# Reading a nanobody interface, one mutant at a time

Our target is a bacterial DUF4406 domain-containing protein: MRLYLAGPMTGYPDYNYPAFFAAADALRHAGYTILNPADIGLHPTWTWADYMRVGLDTLTTHAEAVAVLPGWEASRGARLEVRLARRLGLRVHTVFTWHALTPLFIPRRFTWSASAASVARILDSQ

Our starting binder is a nanobody of 114 residues: QVQLVETGGGLVQPGGSLRLSCTASGFDFSIKLMTWYRQAPGKQRELVAVIGSSGRFTNYTDSVRGRFTISRDNTKNMVYLQMNSLKPEDTAVYYCNVARSDSWGQGTQVTVSS

Structure prediction before any mutation:
């Protein structure tokens, strides 16, 4: 399941990248695929609109849902992303809530169904 | 592990054209922003062009805008750089990369000389 991260960058220490990377790491470890705007990096000649165009392209093309970071409500860019996501019918929750919802959206990788597929392959060795 | 292989460089006269290719593996290419960088002798590696995951967003450093075109084929995990109206100052080793990767390919040499 692909989650787009939305949160504040401007006015935060290190553009809040540490918070974005920490959230991405936690949710990836839970099994989500994370679309992280901090992966874009800094481009000194880019405008706010350039960053938003890249983010909105990723959101509208690939995101299945949105995870919000603390402070997103005060961020012009994050508010726009959340508003668009809701209009597209995408779920929007905090990073904490997505982690708590993991059993509902992420199949367990080492379940009996993976084992059953392995056993079926052995039994069906023709 | 991220792997990037650049090809298509060569020696060309000023005003000429080259098309660079980059083959990418070891990550989900179709959802990643891709970049071209270049490094001239004695200079730091500089950004040349950026392309968003869908191919719709592109951006260029000012010195190449209007002359270079970045594109991608997500079915082949490839990114391209079409370089037209080449100038001696475009001489460099060209590298592709995926955002925030520490992995670099060997690059491809572009030399623009009479």
């Amino acid at each position: 399941m692909r989650l787009y991260l939305a949160g504040p960058m401007t006015g935060y220490p290190d553009y809040n990248y540490p918070a974005f990377f920490a959230a991405a790491d936690a949710l990836r470890h839970a099994g989500y695929t994370i679309l992280n705007p901090a992966d874009i990096g800094l481009h000194p000649t880019w405008t706010w609109a350039d960053y938003m165009r890249v983010g909105l392209d990723t959101l509208t093309t690939h995101a299945e849902a949105v995870a919000v970071l603390p402070g997103w409500e005060a961020s012009r860019g994050a508010r726009l992303e959340v508003r668009l996501a809701r209009r597209l019918g995408l779920r929007v929750h905090t990073v904490f809530t997505w982690h708590a919802l993991t059993p509902l959206f992420i199949p367990r990788r080492f379940t009996w169904s993976a084992s059953a597929a392995s056993v079926a392959r052995i039994l069906d060795s023709q | 592990q991220v792997q990037l292989v650049e090809t298509g460089g060569g020696l060309v006269q000023p005003g000429g054209s080259l098309r660079l290719s980059c083959t990418a593996s070891g990550f989900d290419f179709s959802i990643k922003l891709m970049t071209w960088y270049r490094q001239a002798p004695g200079k730091q590696r500089e950004l040349v062009a950026v392309i968003g995951s869908s191919g719709r967003f592109t951006n260029y450093t000012d010195s190449v805008r209007g002359r270079f075109t970045i594109s991608r084929d997500n079915t082949k995990n490839m990114v391209y750089l079409q370089m037209n109206s080449l100038k001696p100052e475009d001489t460099a080793v060209y590298y592709c990369n995926v955002a925030r990767s520490d992995s670099w390919g060997q690059g491809t040499q572009v030399t623009v000389s009479s």

The site is largely helical, with neighboring loops and strands. The binder's CDR1 lies against target L35 and H62. CDR2 reaches target W46 and H62 and the helix carrying D50, R53, V54 and D57, while CDR3 meets target F21 and D39. Numbering runs sequentially along each chain, with no antibody scheme.

Every structure and binding outcome here is computed, and none is measured. We compare each mutant with the best design so far, which we call the incumbent.

## 1. G52I

The predicted consequence of G52I is greatly weakened binding. Binder G52, in CDR2, only grazes target D57, and with isoleucine there the complex cannot be modelled with confidence. Glycine has no side chain and allows unusual backbone angles, so we may have crowded a tight spot or strained the loop.

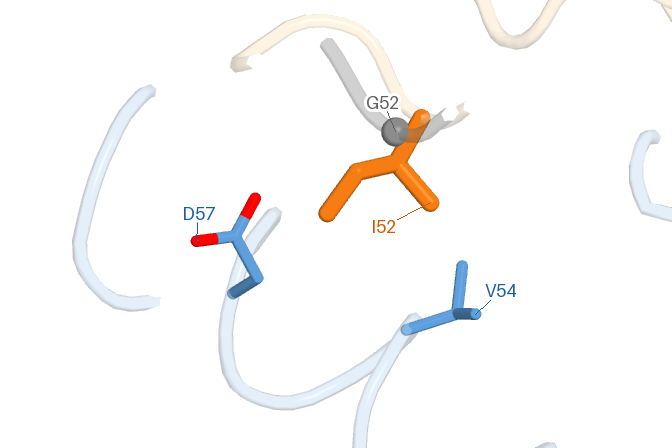
G52I near target V54 and D57, with the old side chain gray, the new one orange and target residues blue. These views use one predicted model apiece and draw its polar contacts as dashes; the text follows the consensus of the predictions, so the two can differ.

## 2. A99E

If the binder is given A99E, it is predicted to bind better. In CDR3, alanine rests against target D39. Glutamate keeps that contact and reaches target I40, which binder L33 now touches too. Setting two negative charges side by side should carry a cost, so the added packing presumably outweighs it. This mutant becomes the incumbent.

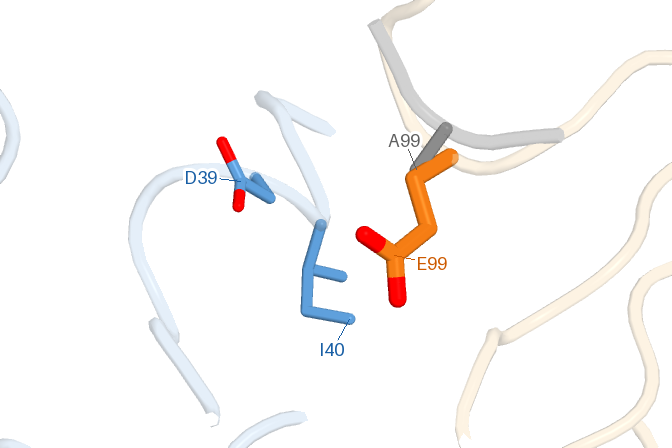
A99E with target D39 and I40.

## 3. S30P + L33W + F57L

In silico, S30P + L33W + F57L should lower affinity sharply. In the incumbent, the backbone of binder S30 hydrogen-bonds to target H62, binder L33 sits against target I40 and V54, and binder F57 covers target W46, D50, R53 and V54. The mutant has no reliable docked position. Proline's rigidity and tryptophan's bulk are both suspects, but we cannot separate the three changes.

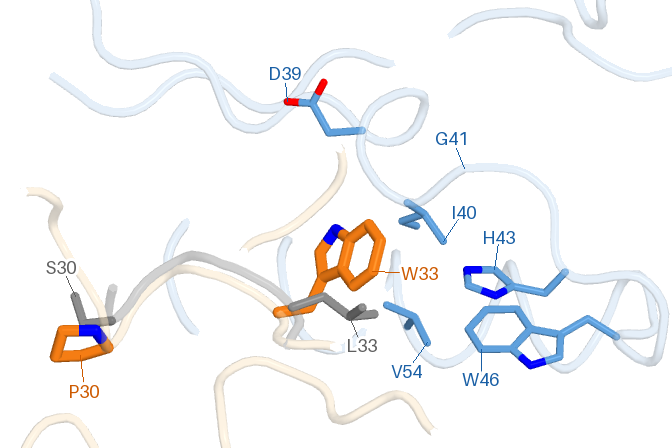
L33W and S30P, with target D39, I40, W46 and V54 among the residues drawn.

## 4. E99G + D102S

Of the incumbent and the E99G + D102S mutant, the predicted better binder is the incumbent, by a wide margin. Glycine gives up the packing against target I40 and scarcely reaches target D39. Binder position 102 has no lasting contact in either form. Lost packing is the natural explanation, though D102S could affect CDR3 indirectly.

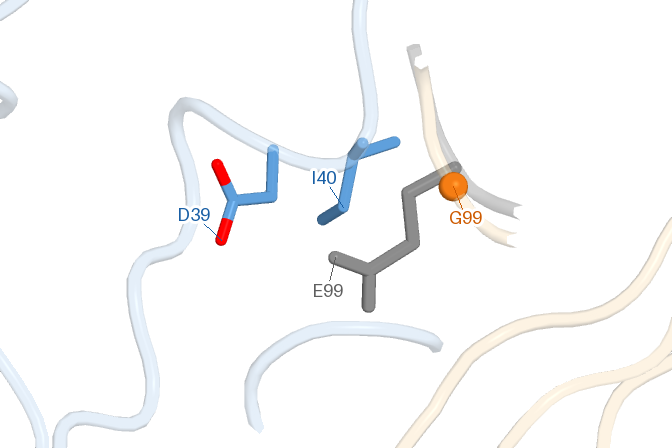
E99G with target D39 and I40.

## 5. S54R

Edited by S54R, the binder is expected to bind much less strongly. The CDR2 serine hydrogen-bonds to target D57. You might expect arginine to turn that into a salt bridge, yet no convincing complex emerges. Perhaps there is room here only for a small hydrogen-bond donor.

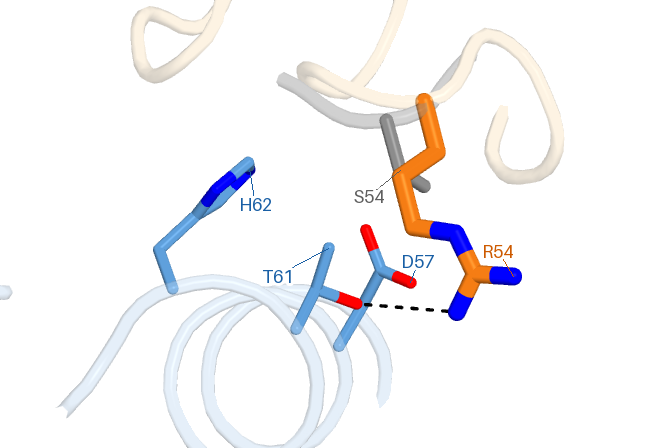
S54R with target D57, T61 and H62.

## 6. V50T + R100I

We annotate V50T + R100I as affinity-enhancing in prediction. Binder T50 lies against target W46, as valine did. Binder I100, like the arginine, contacts target F21 and D39 and makes a backbone-to-backbone hydrogen bond with that aspartate. With the partners unchanged, the contacts do not explain the gain. A compact hydrophobic side chain may suit the phenylalanine ring better, but neither substitution is tested alone. We carry both forward.

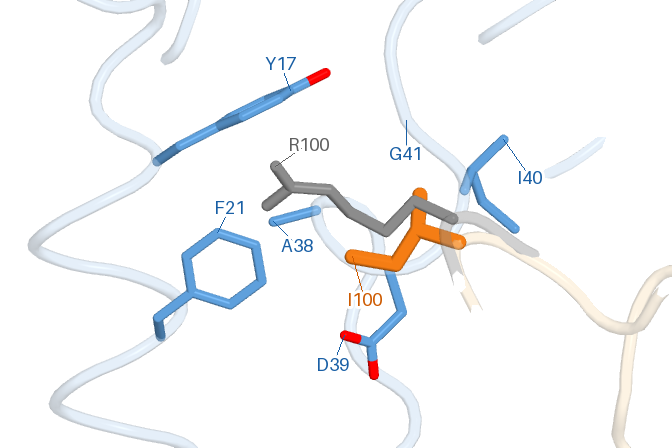
R100I, with target F21, A38 and D39 among the residues drawn.

## 7. I31M + L33Y

The computed consequence of I31M + L33Y is much weaker binding. In CDR1, methionine keeps isoleucine's contacts with target L35 and H62 and adds target R2. Tyrosine keeps target I40 but loses target V54. A flat ring may fit poorly where branched leucine spanned both, although the methionine could share the blame.

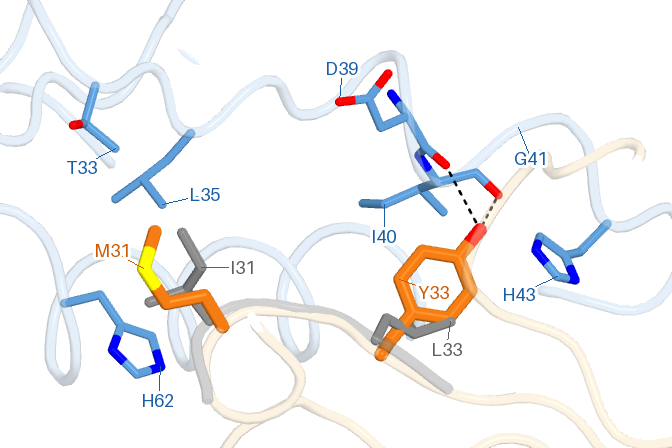
I31M and L33Y, with target L35, I40 and H62 among the residues drawn.

## 8. L33F

Given L33F alone, the binder is predicted to bind far worse. Again the ring touches target I40 and loses target V54, and a new hydrogen bond from binder N59 to target D50 does not compensate. Since phenylalanine lacks tyrosine's hydroxyl, we can infer that the ring itself is a poor fit. We keep leucine.

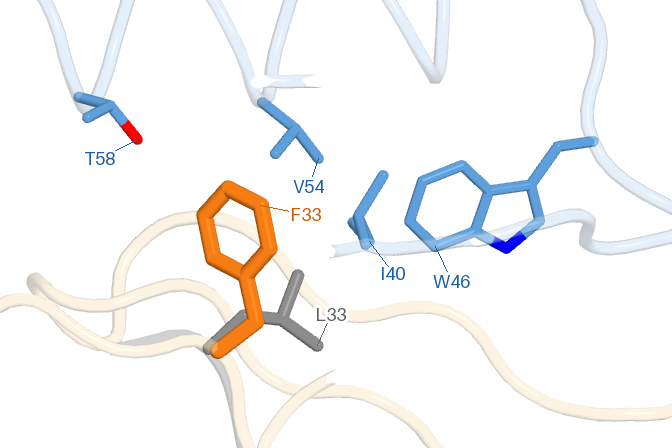
L33F with target I40, W46, V54 and T58.

## 9. I100N

In silico, I100N should reduce affinity. Asparagine retains the backbone hydrogen bond with target D39, but trades isoleucine's packing on target F21 and D39 for a contact with target G41. That suggests the backbone bond is not enough, and that covering the F21 ring matters.

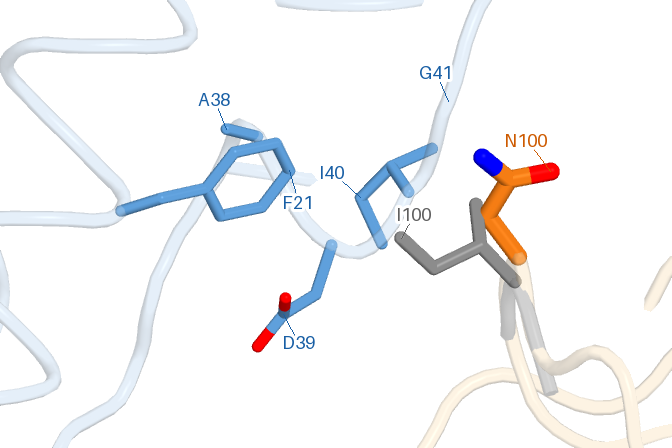
I100N, with target F21, D39 and G41 among the residues drawn.

## 10. S30E + S53T + F57V

Between the incumbent and S30E + S53T + F57V, the predicted better binder is the mutant. Binder E30 keeps the backbone hydrogen bond to target H62, packs against that histidine and forms a salt bridge with target R2. Binder D28 now pairs with the same arginine.

In CDR2, threonine at 53 shifts the hydrogen bond from target H62 to T58 and packs on both. Valine at 57 gives up target W46 and D50, keeps R53 and V54, and adds D57. Binder S54 also gains a backbone hydrogen bond to target D57. The new polar network is a plausible reason, but the credit belongs to the trio, which becomes our incumbent.

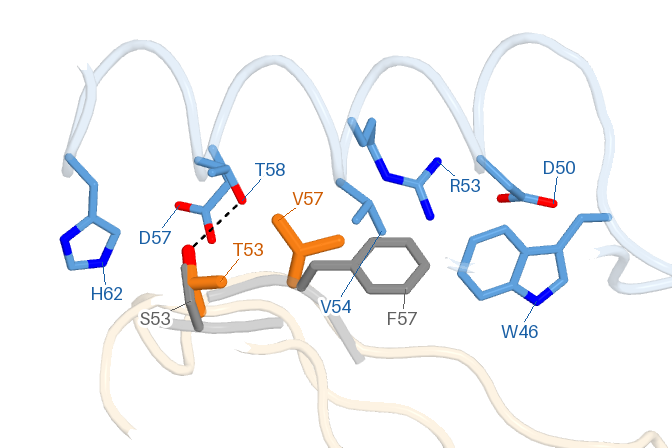
F57V and S53T, with target R53, V54, D57, T58 and H62 among the residues drawn.

## 11. I31V + T53V + S54K

With I31V + T53V + S54K, the binder is predicted to bind far less strongly. In the incumbent, binder I31 contacts target R2, L35 and H62, while binder T53 and S54 hydrogen-bond to target T58 and D57, respectively. The mutant cannot be placed with confidence. It shortens the first side chain and removes both hydroxyls. Lysine at 54 echoes the earlier arginine, but any of the three could contribute.

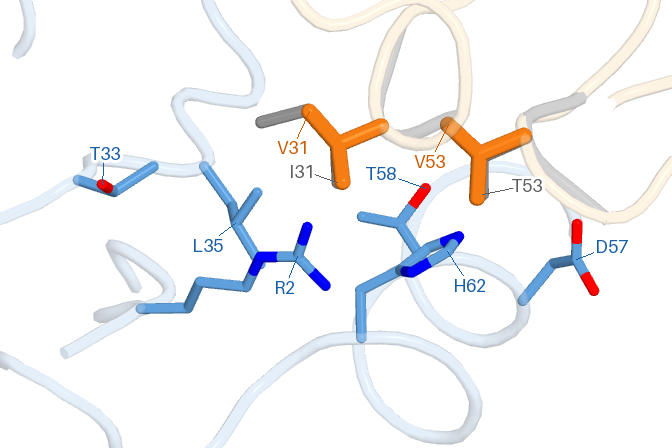
T53V and I31V, laid onto the earlier design's pose, with target R2, L35, T58 and H62 among the residues drawn.

## 12. I31M + E99I

Our computed annotation for I31M + E99I is strongly affinity-reducing. Methionine keeps the same three partners, and isoleucine at 99 moves off target D39 onto I40. Binder K32 gains a salt bridge to target D39, and binder T53 a hydrogen bond to target H62. However, binder D28 and E30 both lose their salt bridges to target R2, and E30 stops packing on target H62. Those losses may dominate, though we cannot say which substitution causes them.

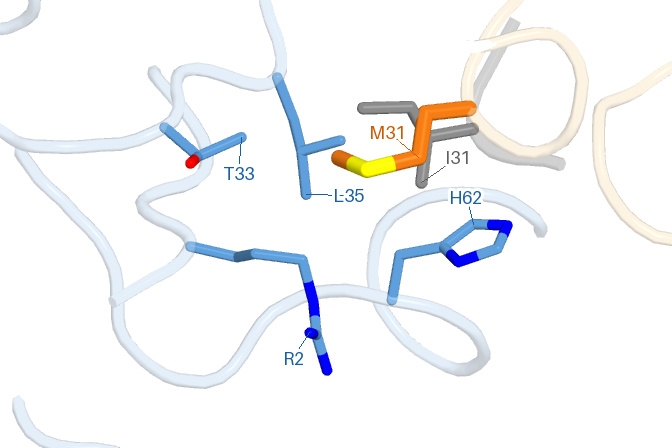
I31M with target R2, T33, L35 and H62.

## 13. D28F + I31Y

The modelled consequence of D28F + I31Y is weakened binding. Tyrosine keeps isoleucine's partners, adds target T33 and hydrogen-bonds to target R2, while binder T53 gains a hydrogen bond to target H62. But phenylalanine at 28 finds no stable partner, and the salt bridges from both binder 28 and E30 to target R2 disappear. A neutral hydroxyl seems a poor exchange for two carboxylates.

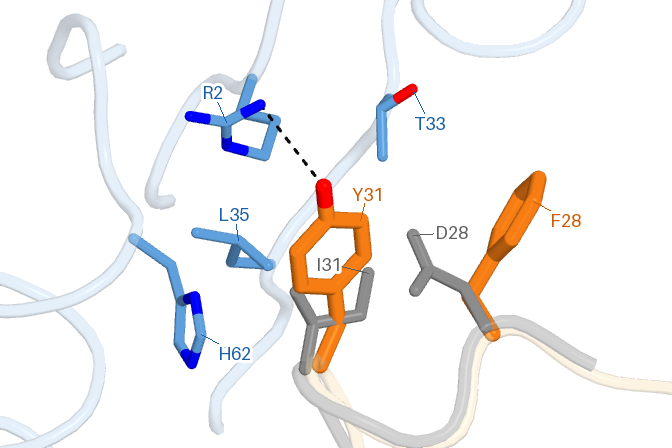
I31Y and D28F with target R2, T33, L35 and H62.

## 14. I100Y

If we give the binder I100Y, it is expected to bind much worse. Like asparagine, tyrosine leaves target F21 and settles against target G41. This time the backbone hydrogen bond with target D39 goes too, along with the packing there. The rigid ring apparently cannot occupy isoleucine's place.

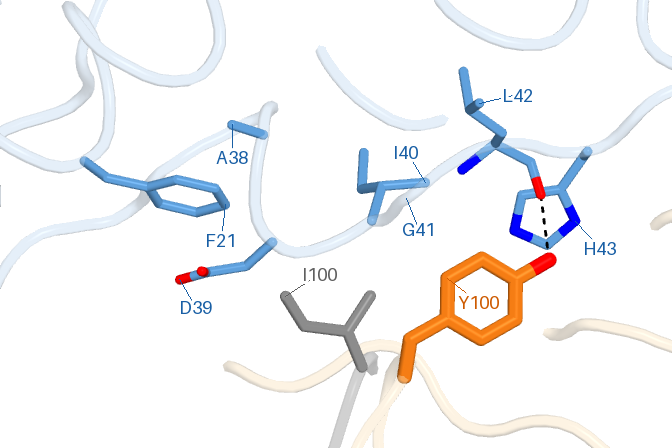
I100Y, with target F21, D39 and G41 among the residues drawn.

## 15. T50F

In silico, T50F should raise affinity. Threonine at this CDR2 position touches only target W46, whereas phenylalanine spans target I40, W46 and V54. Binder L33 shifts from target V54 toward D39, and binder I100 loses its backbone hydrogen bond. Filling a hydrophobic hollow seems worth that price. Notice that target V54 stays covered, now by the new ring. This mutant takes over as incumbent.

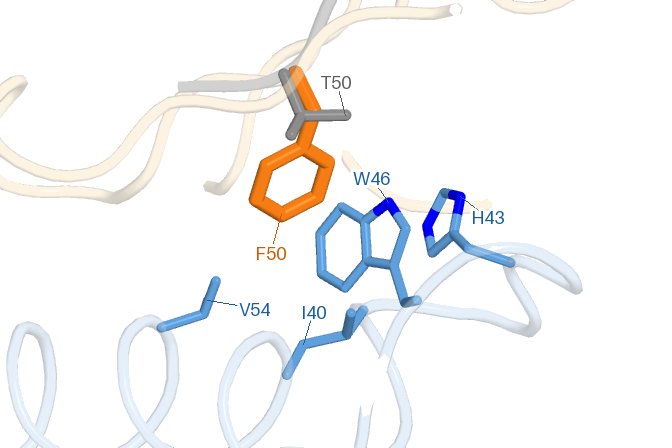
T50F with target I40, H43, W46 and V54.

## 16. E30V + G52K + S54G

Of the incumbent and E30V + G52K + S54G, the incumbent is predicted to be the far better binder. The mutant yields no trustworthy complex. Valine removes the charge that pairs with target R2, and lysine adds bulk where glycine just brushed target D57. Glycine at 54 deletes a serine that hydrogen-bonds to target D57 and touches target T61. Each is a plausible liability, and this mutant cannot rank them.

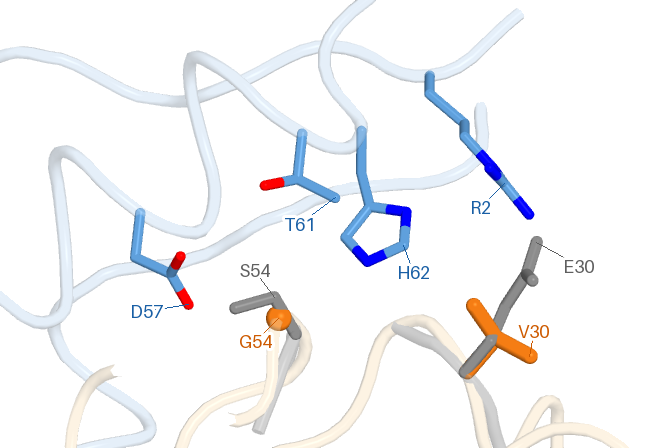
E30V and S54G, laid onto the earlier design's pose, with target R2, D57, T61 and H62.

## 17. F50D

Edited by F50D, the binder is expected to bind far less strongly. The aspartate hydrogen-bonds to target H43 and W46 and still packs on the tryptophan, but it loses target I40 and V54. Binder L33 moves from target D39 and I40 to W46 and V54, and binder I100 recovers its backbone bond. So we have new hydrogen bonds and a worse prediction, probably because a charge now sits where a ring covered nonpolar surface.

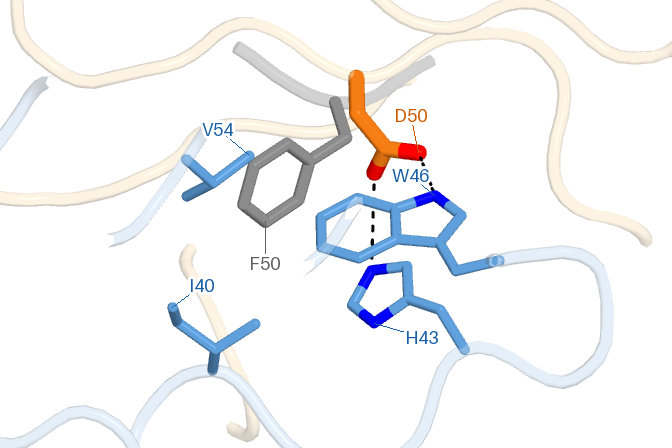
F50D with target I40, H43, W46 and V54.

## What this target wants

The best design is mutant 15, which differs from the start by S30E + V50F + S53T + F57V + A99E + R100I. Its interface is modelled with confidence, and it is predicted to bind far better than the starting nanobody.

Here is its sequence: QVQLVETGGGLVQPGGSLRLSCTASGFDFEIKLMTWYRQAPGKQRELVAFIGTSGRVTNYTDSVRGRFTISRDNTKNMVYLQMNSLKPEDTAVYYCNVEISDSWGQGTQVTVSS

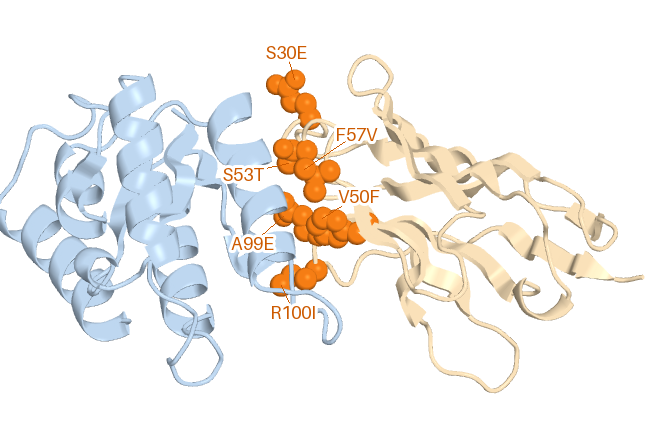
The whole final complex, with the target pale blue, the binder pale orange and the side chains that differ from the start as orange spheres.

The predictions favor hydrophobic side chains matched to their spaces. That means phenylalanine at binder 50, across target I40, W46 and V54, with leucine beside it at 33. It also means isoleucine at binder 100 against target F21, and isoleucine retained at 31 against target L35 and H62.

Around these, they favor acids at binder 28 and 30 facing target R2, and small hydroxyl residues at binder 53 and 54 for target T58 and D57. Binder 52 stays glycine, and valine at 57 lies along the helix, though much of the evidence for these positions comes from combined substitutions. Glutamate at binder 99 is favored despite the like charge of target D39.

They disfavor rings at binder 33, bulk at 52, long basic side chains at 54, aspartate at 50, and asparagine or tyrosine at 100. On this surface, an extra hydrogen bond is not predicted to make up for lost hydrophobic packing or lost salt bridges.